# Swapping side chains in a minibinder against a Rieske domain protein

The target is a Rieske domain-containing protein from Porphyromonas sp. COT-239 OH1446.

Target sequence: MPVHYELHLADPRFRPLSTPGGVVLITQAETSIDALGLGGLIVVRSPLEADRFFAYDLACPLERSREHRLHLDELEAVCETCHSHFDLLSGHGAPLSGPAESPLGRYRALYDRDRGVVSIRP

Starting binder: NEKLDEIGEEILEFGFEIMENGTKKERKAYPIMVLGFSLAKAMPKKELDKLEKAYDEYLEKEKDISKENAEKLKKAFKKLIDLVREEKSQ

Every structure here is computed, and every verdict on binding comes from a prediction rather than a measurement.

## D to E at position 5, E to D at 9, P to A at 31

This design comes out far behind the starting binder in the prediction, so the start remains the reference. Binder E5 lacks the hydrogen bond D5 makes to the target's A50 backbone. Shortening residue 9 withdraws a negative charge from beside target E49, but any relief is apparently outweighed.

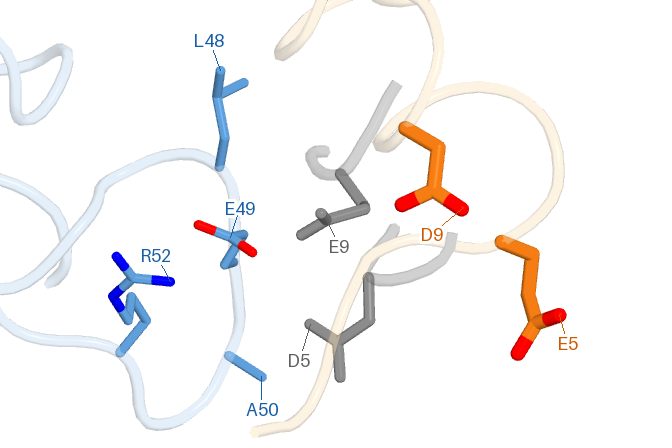
The swaps to E5 and D9 near target E49 and A50, with old side chains gray, new ones orange and target residues blue. Only one of the repeated predictions is pictured each time, with dashes for its possible hydrogen bonds; a bond that most other predictions lack is treated as absent in the text.

## L to I at position 12, R to K at 27, Y to F at 30

These conservative swaps are predicted to diminish binding sharply. Binder R27 rests on target A94 and hydrogen-bonds to the P95 backbone, while lysine only grazes them, suggesting that charge alone cannot replace arginine's reach. Binder I12 trades target F54 for L48 and E49, and F30 stays on target S90.

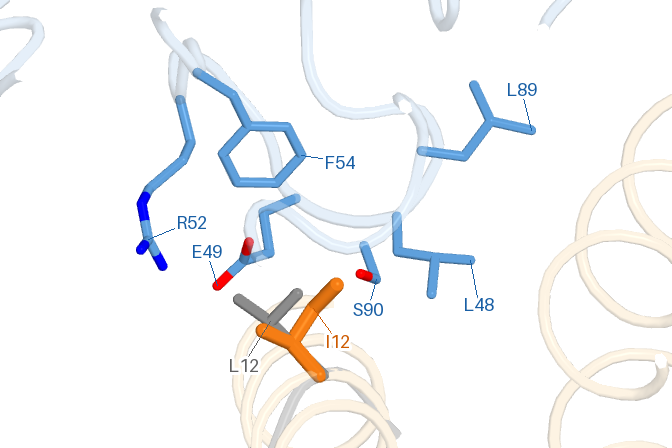
L to I at position 12, near target L48, E49, F54 and S90.

## D to N at position 5, F to E at 16, R to K at 27

The combination is computed to be strongly unfavorable. Binder N5 preserves the bond to target A50, but K27 again loses the one to target P95. Binder E16 lies against target H92 without reaching G91. Lysine is a recurring suspect, though never tested alone.

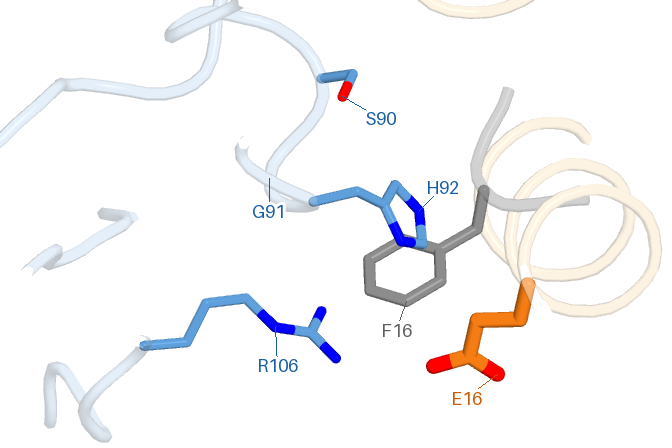
F to E at position 16, near target G91 and H92.

## I to T at position 11, E to L at 20, L to Y at 35

Here the design falls behind in the prediction. Binder L20 touches target H92 but cannot hydrogen-bond to it as glutamate does, a plausible cost. Binder T11 still meets target L48, while Y35 finds no lasting partner.

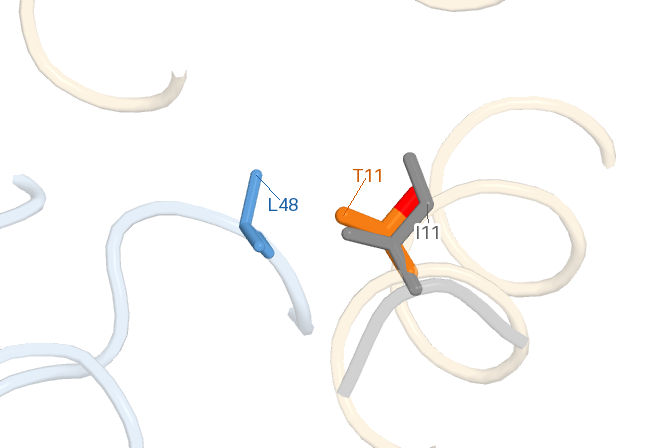
I to T at position 11, beside target L48.

## F to D at position 16, P to H at 31, S to L at 38

Together these swaps are predicted to boost binding, and all three pass into the new reference. Where proline only skims the surface, binder H31 hydrogen-bonds to target E76 and D87 and nestles against L89 and L96. A polar ring suits this mix of acids and leucines, and removing proline may also steady the second helix.

Binder D16 adds a hydrogen bond to target H92, and L38 reaches the nonpolar rings of target P20 and P47, which serine leaves unused. Any of the three could contribute.

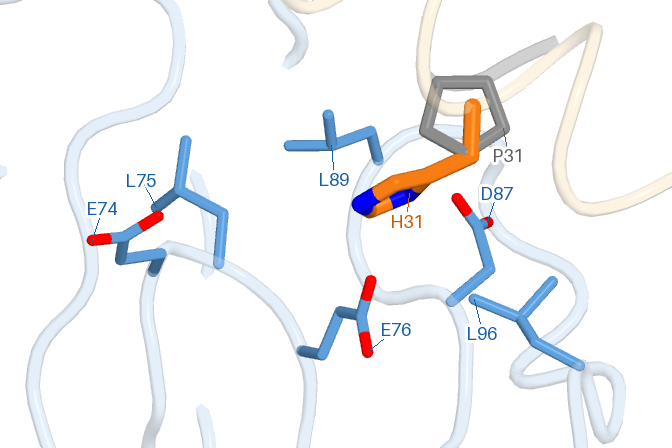
P to H at position 31, among target E76, D87, L89 and L96.

## L to Y at position 4, G to A at 8, L to A at 35

This design comes out ahead in the prediction and becomes the reference, swaps included. Binder Y4 turns a glancing contact with target L48 into packing plus a backbone hydrogen bond. Binder A8 brushes the same leucine and may stabilize the first helix better than glycine. Binder A35 gives up close contact with target L75 and L89, so bulk there seems dispensable.

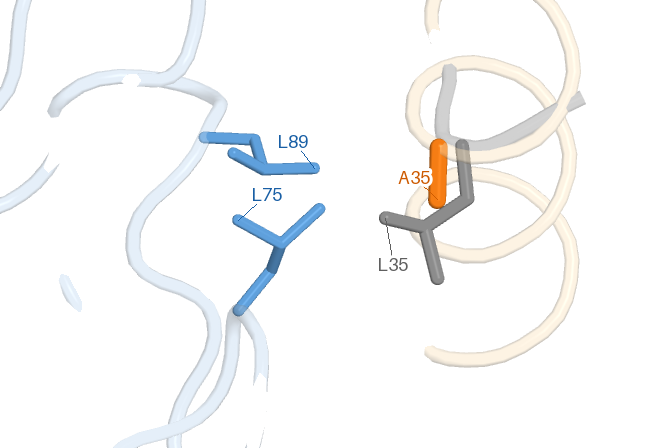
L to A at position 35, opposite target L75 and L89.

## Y to E at position 4, R to Y at 27, V to A at 34

Against the updated reference, this set is computed to be unfavorable. Binder E4 lets go of target L48. Binder Y27 lies on target A94 and P95 without arginine's backbone bond, and the smaller A34 keeps target L89 but loses P47. Each swap removes something, so the cost may be shared.

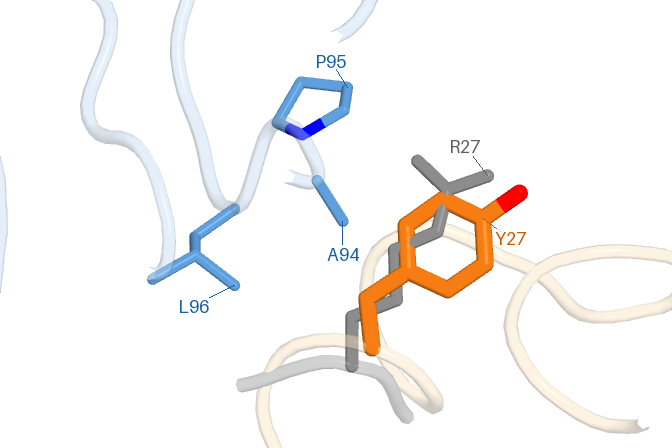
R to Y at position 27, beside target A94, P95 and L96.

## K to D at position 24, A to Y at 35, L to W at 80

Predicted binding diminishes. Binder K24 stretches along target P95 and L96, bonds to the G98 and A100 backbone, and forms a salt bridge with E101. Short, negative aspartate retains only the target L96 contact. That loss probably outweighs binder Y35's new hydrogen bond to target E74 and W80's closer fit against target L48.

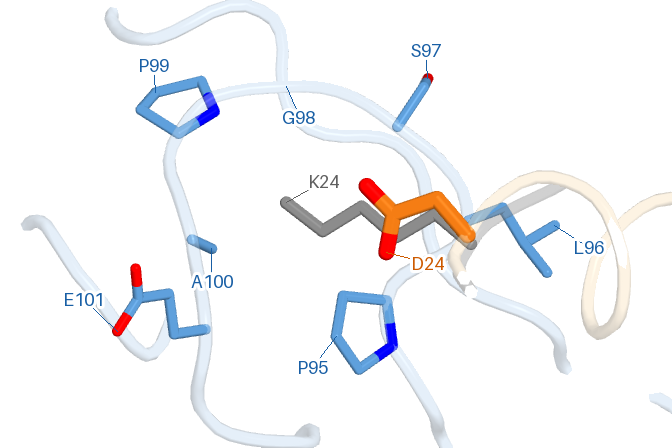
K to D at position 24, along the target loop from P95 to E101.

## R to I at position 27, H to F at 31, F to Y at 37

The reference stays ahead in the prediction. Binder F31 covers much the same patch as histidine but cannot hydrogen-bond to target E76 and D87, hinting that the ring's polarity matters. Binder I27 also forfeits the bond to target P95, while Y37 remains against target L48.

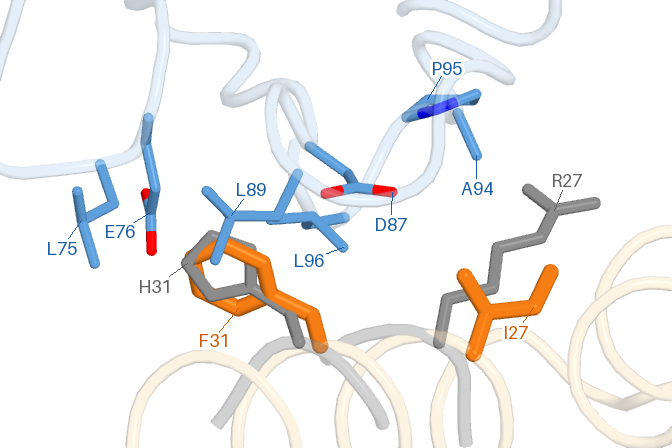
The swaps to F31 and I27, near target E76, D87 and P95.

## H to I at position 31, A to L at 35, L to S at 38

These swaps are computed to be highly unfavorable. Binder I31 touches target D87 and L89 but loses histidine's hydrogen bonds, and S38 leaves target P20 and P47. Restoring binder L35 recovers packing against target L89, apparently too little to compensate.

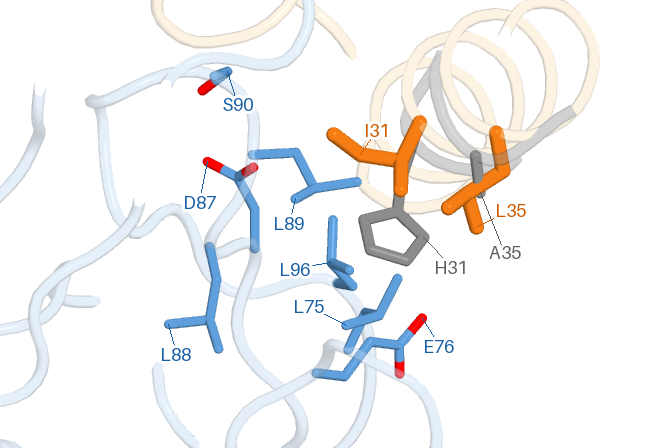
The swaps to I31 and L35, near target L75, E76, D87 and L89.

## G to S at position 15, R to Y at 27, A to Q at 35

In the prediction, this design lands behind the reference. Binder Y27 settles on target D87, H92 and A94 but lacks the P95 bond. Meanwhile binder M19 loses target D87 and S90, so the ring may compete with methionine for space. Binder Q35 reaches target L75, and S15 changes little.

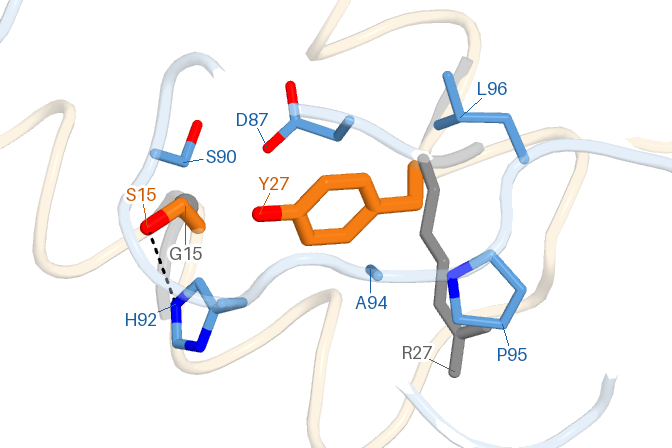
The swaps to Y27 and S15, near target D87, H92 and A94.

## D to Q at position 16, K to V at 24, L to D at 38

The trio is predicted to diminish binding. Binder Q16 drops the hydrogen bond to target H92. Binder V24 keeps target L96 but has no amine for the loop backbone or E101. Binder D38 loses target P20 and puts a charge against nonpolar P47, probably a poor match.

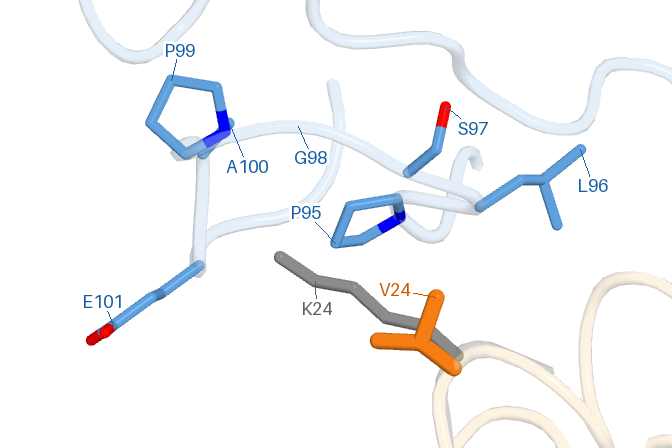
K to V at position 24, near target L96, G98, A100 and E101.

## I to F at position 11, R to E at 27, A to V at 35

This one comes out far behind in the prediction. Binder E27 cannot donate arginine's hydrogen bond to the target's P95 backbone. Binder F11 and V35 remain as peripheral as the residues they replace, and Y4 loses its bond to target L48. The charge reversal is a likely contributor.

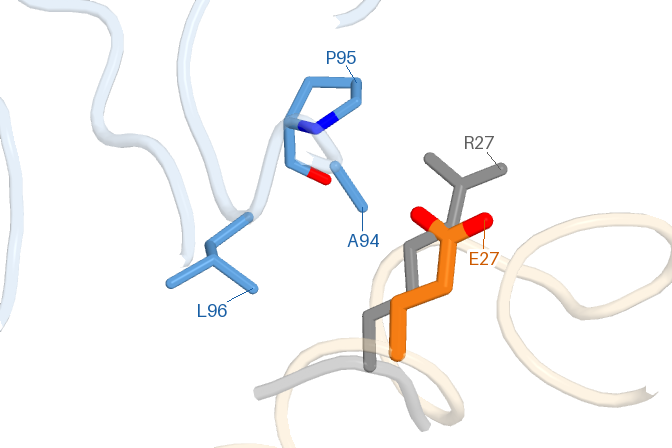
R to E at position 27, facing target A94, P95 and L96.

## L to I at position 12, V to L at 34, K to E at 46

Predicted binding is essentially unchanged, and the reference is kept. Binder L34 adds target L48 and S90 to valine's P47 and L89 contacts. Binder I12 holds leucine's partners, and position 46 has no stable contact either way. Touching more of the target need not improve the prediction.

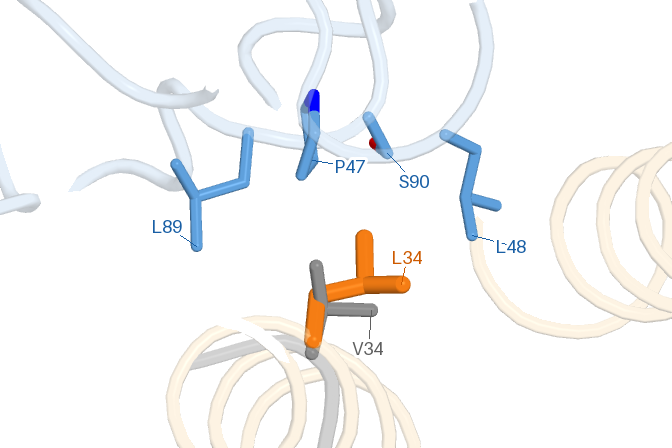
V to L at position 34, among target P47, L48, L89 and S90.

## D to Y at position 16, R to Q at 27, K to R at 28

The result is computed to be unfavorable. Binder R28 preserves the salt bridge to target E76 and adds contact with L96. However, binder Y16 merely leans on target H92, and Q27 only grazes target P95. The hydrogen bonds lost at those positions are the likelier explanation.

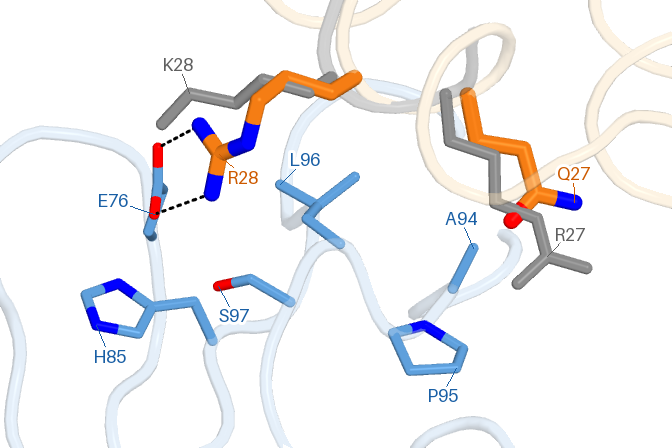
The swaps to R28 and Q27, near target E76, P95 and L96.

## A to E at position 8, R to E at 27, F to L at 37

A large drop in binding is predicted. Binder E27 again misses the bond to target P95. Around target L48, binder L37 offers only a light touch in place of phenylalanine's packing, E8 adds no real contact, and Y4 loses its hydrogen bond. Loosening both regions together may explain the size of the drop.

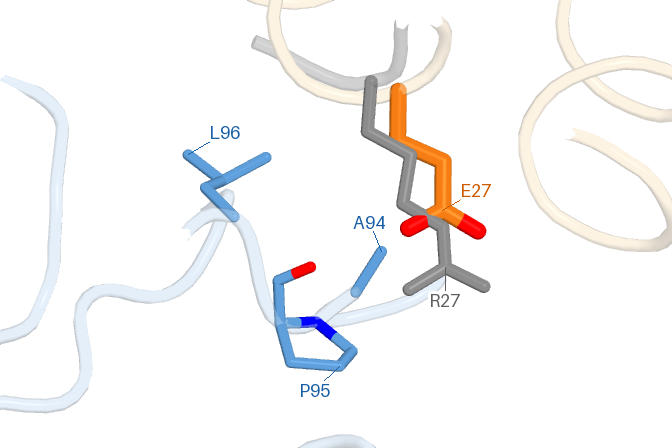
R to E at position 27, next to target A94, P95 and L96.

## L to F at position 12, M to F at 19, F to M at 37

This hydrophobic reshuffle trails the reference in the prediction. Binder F12 loses target L48, but F19 retains methionine's partners, and M37 meets target P47 as well as L48. The contacts do not clearly explain the decline.

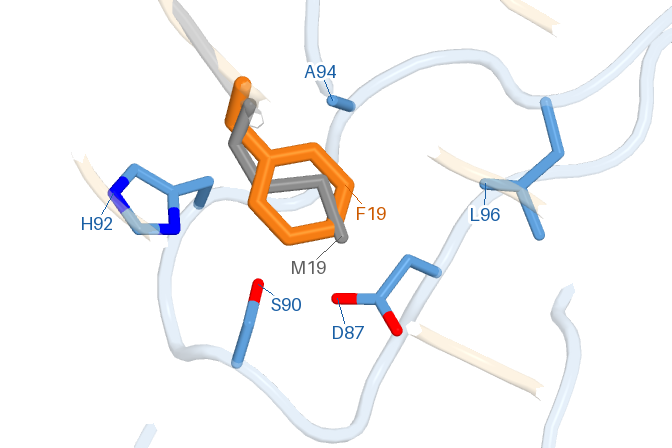
M to F at position 19, against target D87, S90, H92 and A94.

## L to H at position 12, M to K at 19, L to W at 38

The design is computed to be very unfavorable. The binder docks differently, and none of the new side chains holds a contact. Making two packing residues polar and enlarging another may disrupt the original fit, though the shift prevents singling out a cause.

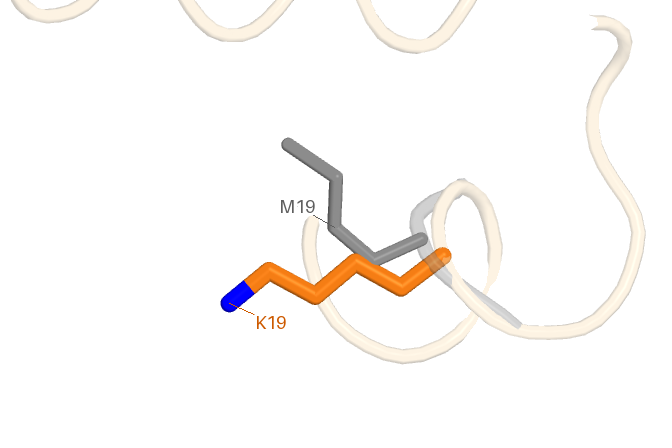
M to K at position 19, with the old binder overlaid on the new pose and no target residue near enough to draw.

## The best design and what this target wants

The best design, far ahead of the start in the prediction and with a confidently modelled interface, carries the swaps to Y4, A8, D16, H31, A35 and L38: NEKYDEIAEEILEFGDEIMENGTKKERKAYHIMVAGFLLAKAMPKKELDKLEKAYDEYLEKEKDISKENAEKLKKAFKKLIDLVREEKSQ

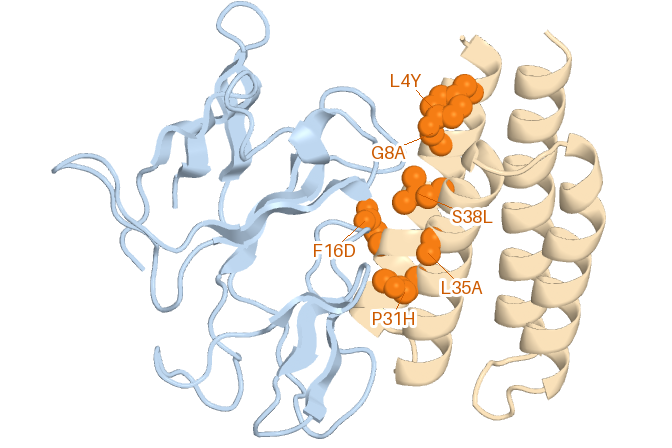
The final complex, with the target pale blue, the binder pale orange and side chains changed from the start as orange spheres.

Because the swaps come in groups, each position's role is an inference. The predictions favor nonpolar cover for target P20, P47, L48 and L89. The binder supplies it with a tyrosine at 4 that also bonds to the target backbone, an aromatic ring at 37, and aliphatic side chains at 12, 34 and 38. Isoleucine at 12 and leucine at 34 are tolerated together.

Elsewhere they favor well-placed polar groups on the binder: aspartate at 16 for target H92, histidine at 31 for target E76 and D87, and a positive charge at 28 for target E76. Long, basic side chains suit the target loop from P95 to E101, with lysine at binder position 24 and arginine at 27. Flexible methionine at 19 covers target D87, S90, H92 and A94, while alanine suffices at binder positions 8 and 35.

The predictions argue against replacing binder R27, even with lysine, since every design that does so falls behind. They also disfavor designs with short side chains at 24, purely nonpolar ones at 31, or small polar ones at 38, and generally those that gain packing at the expense of an existing hydrogen bond.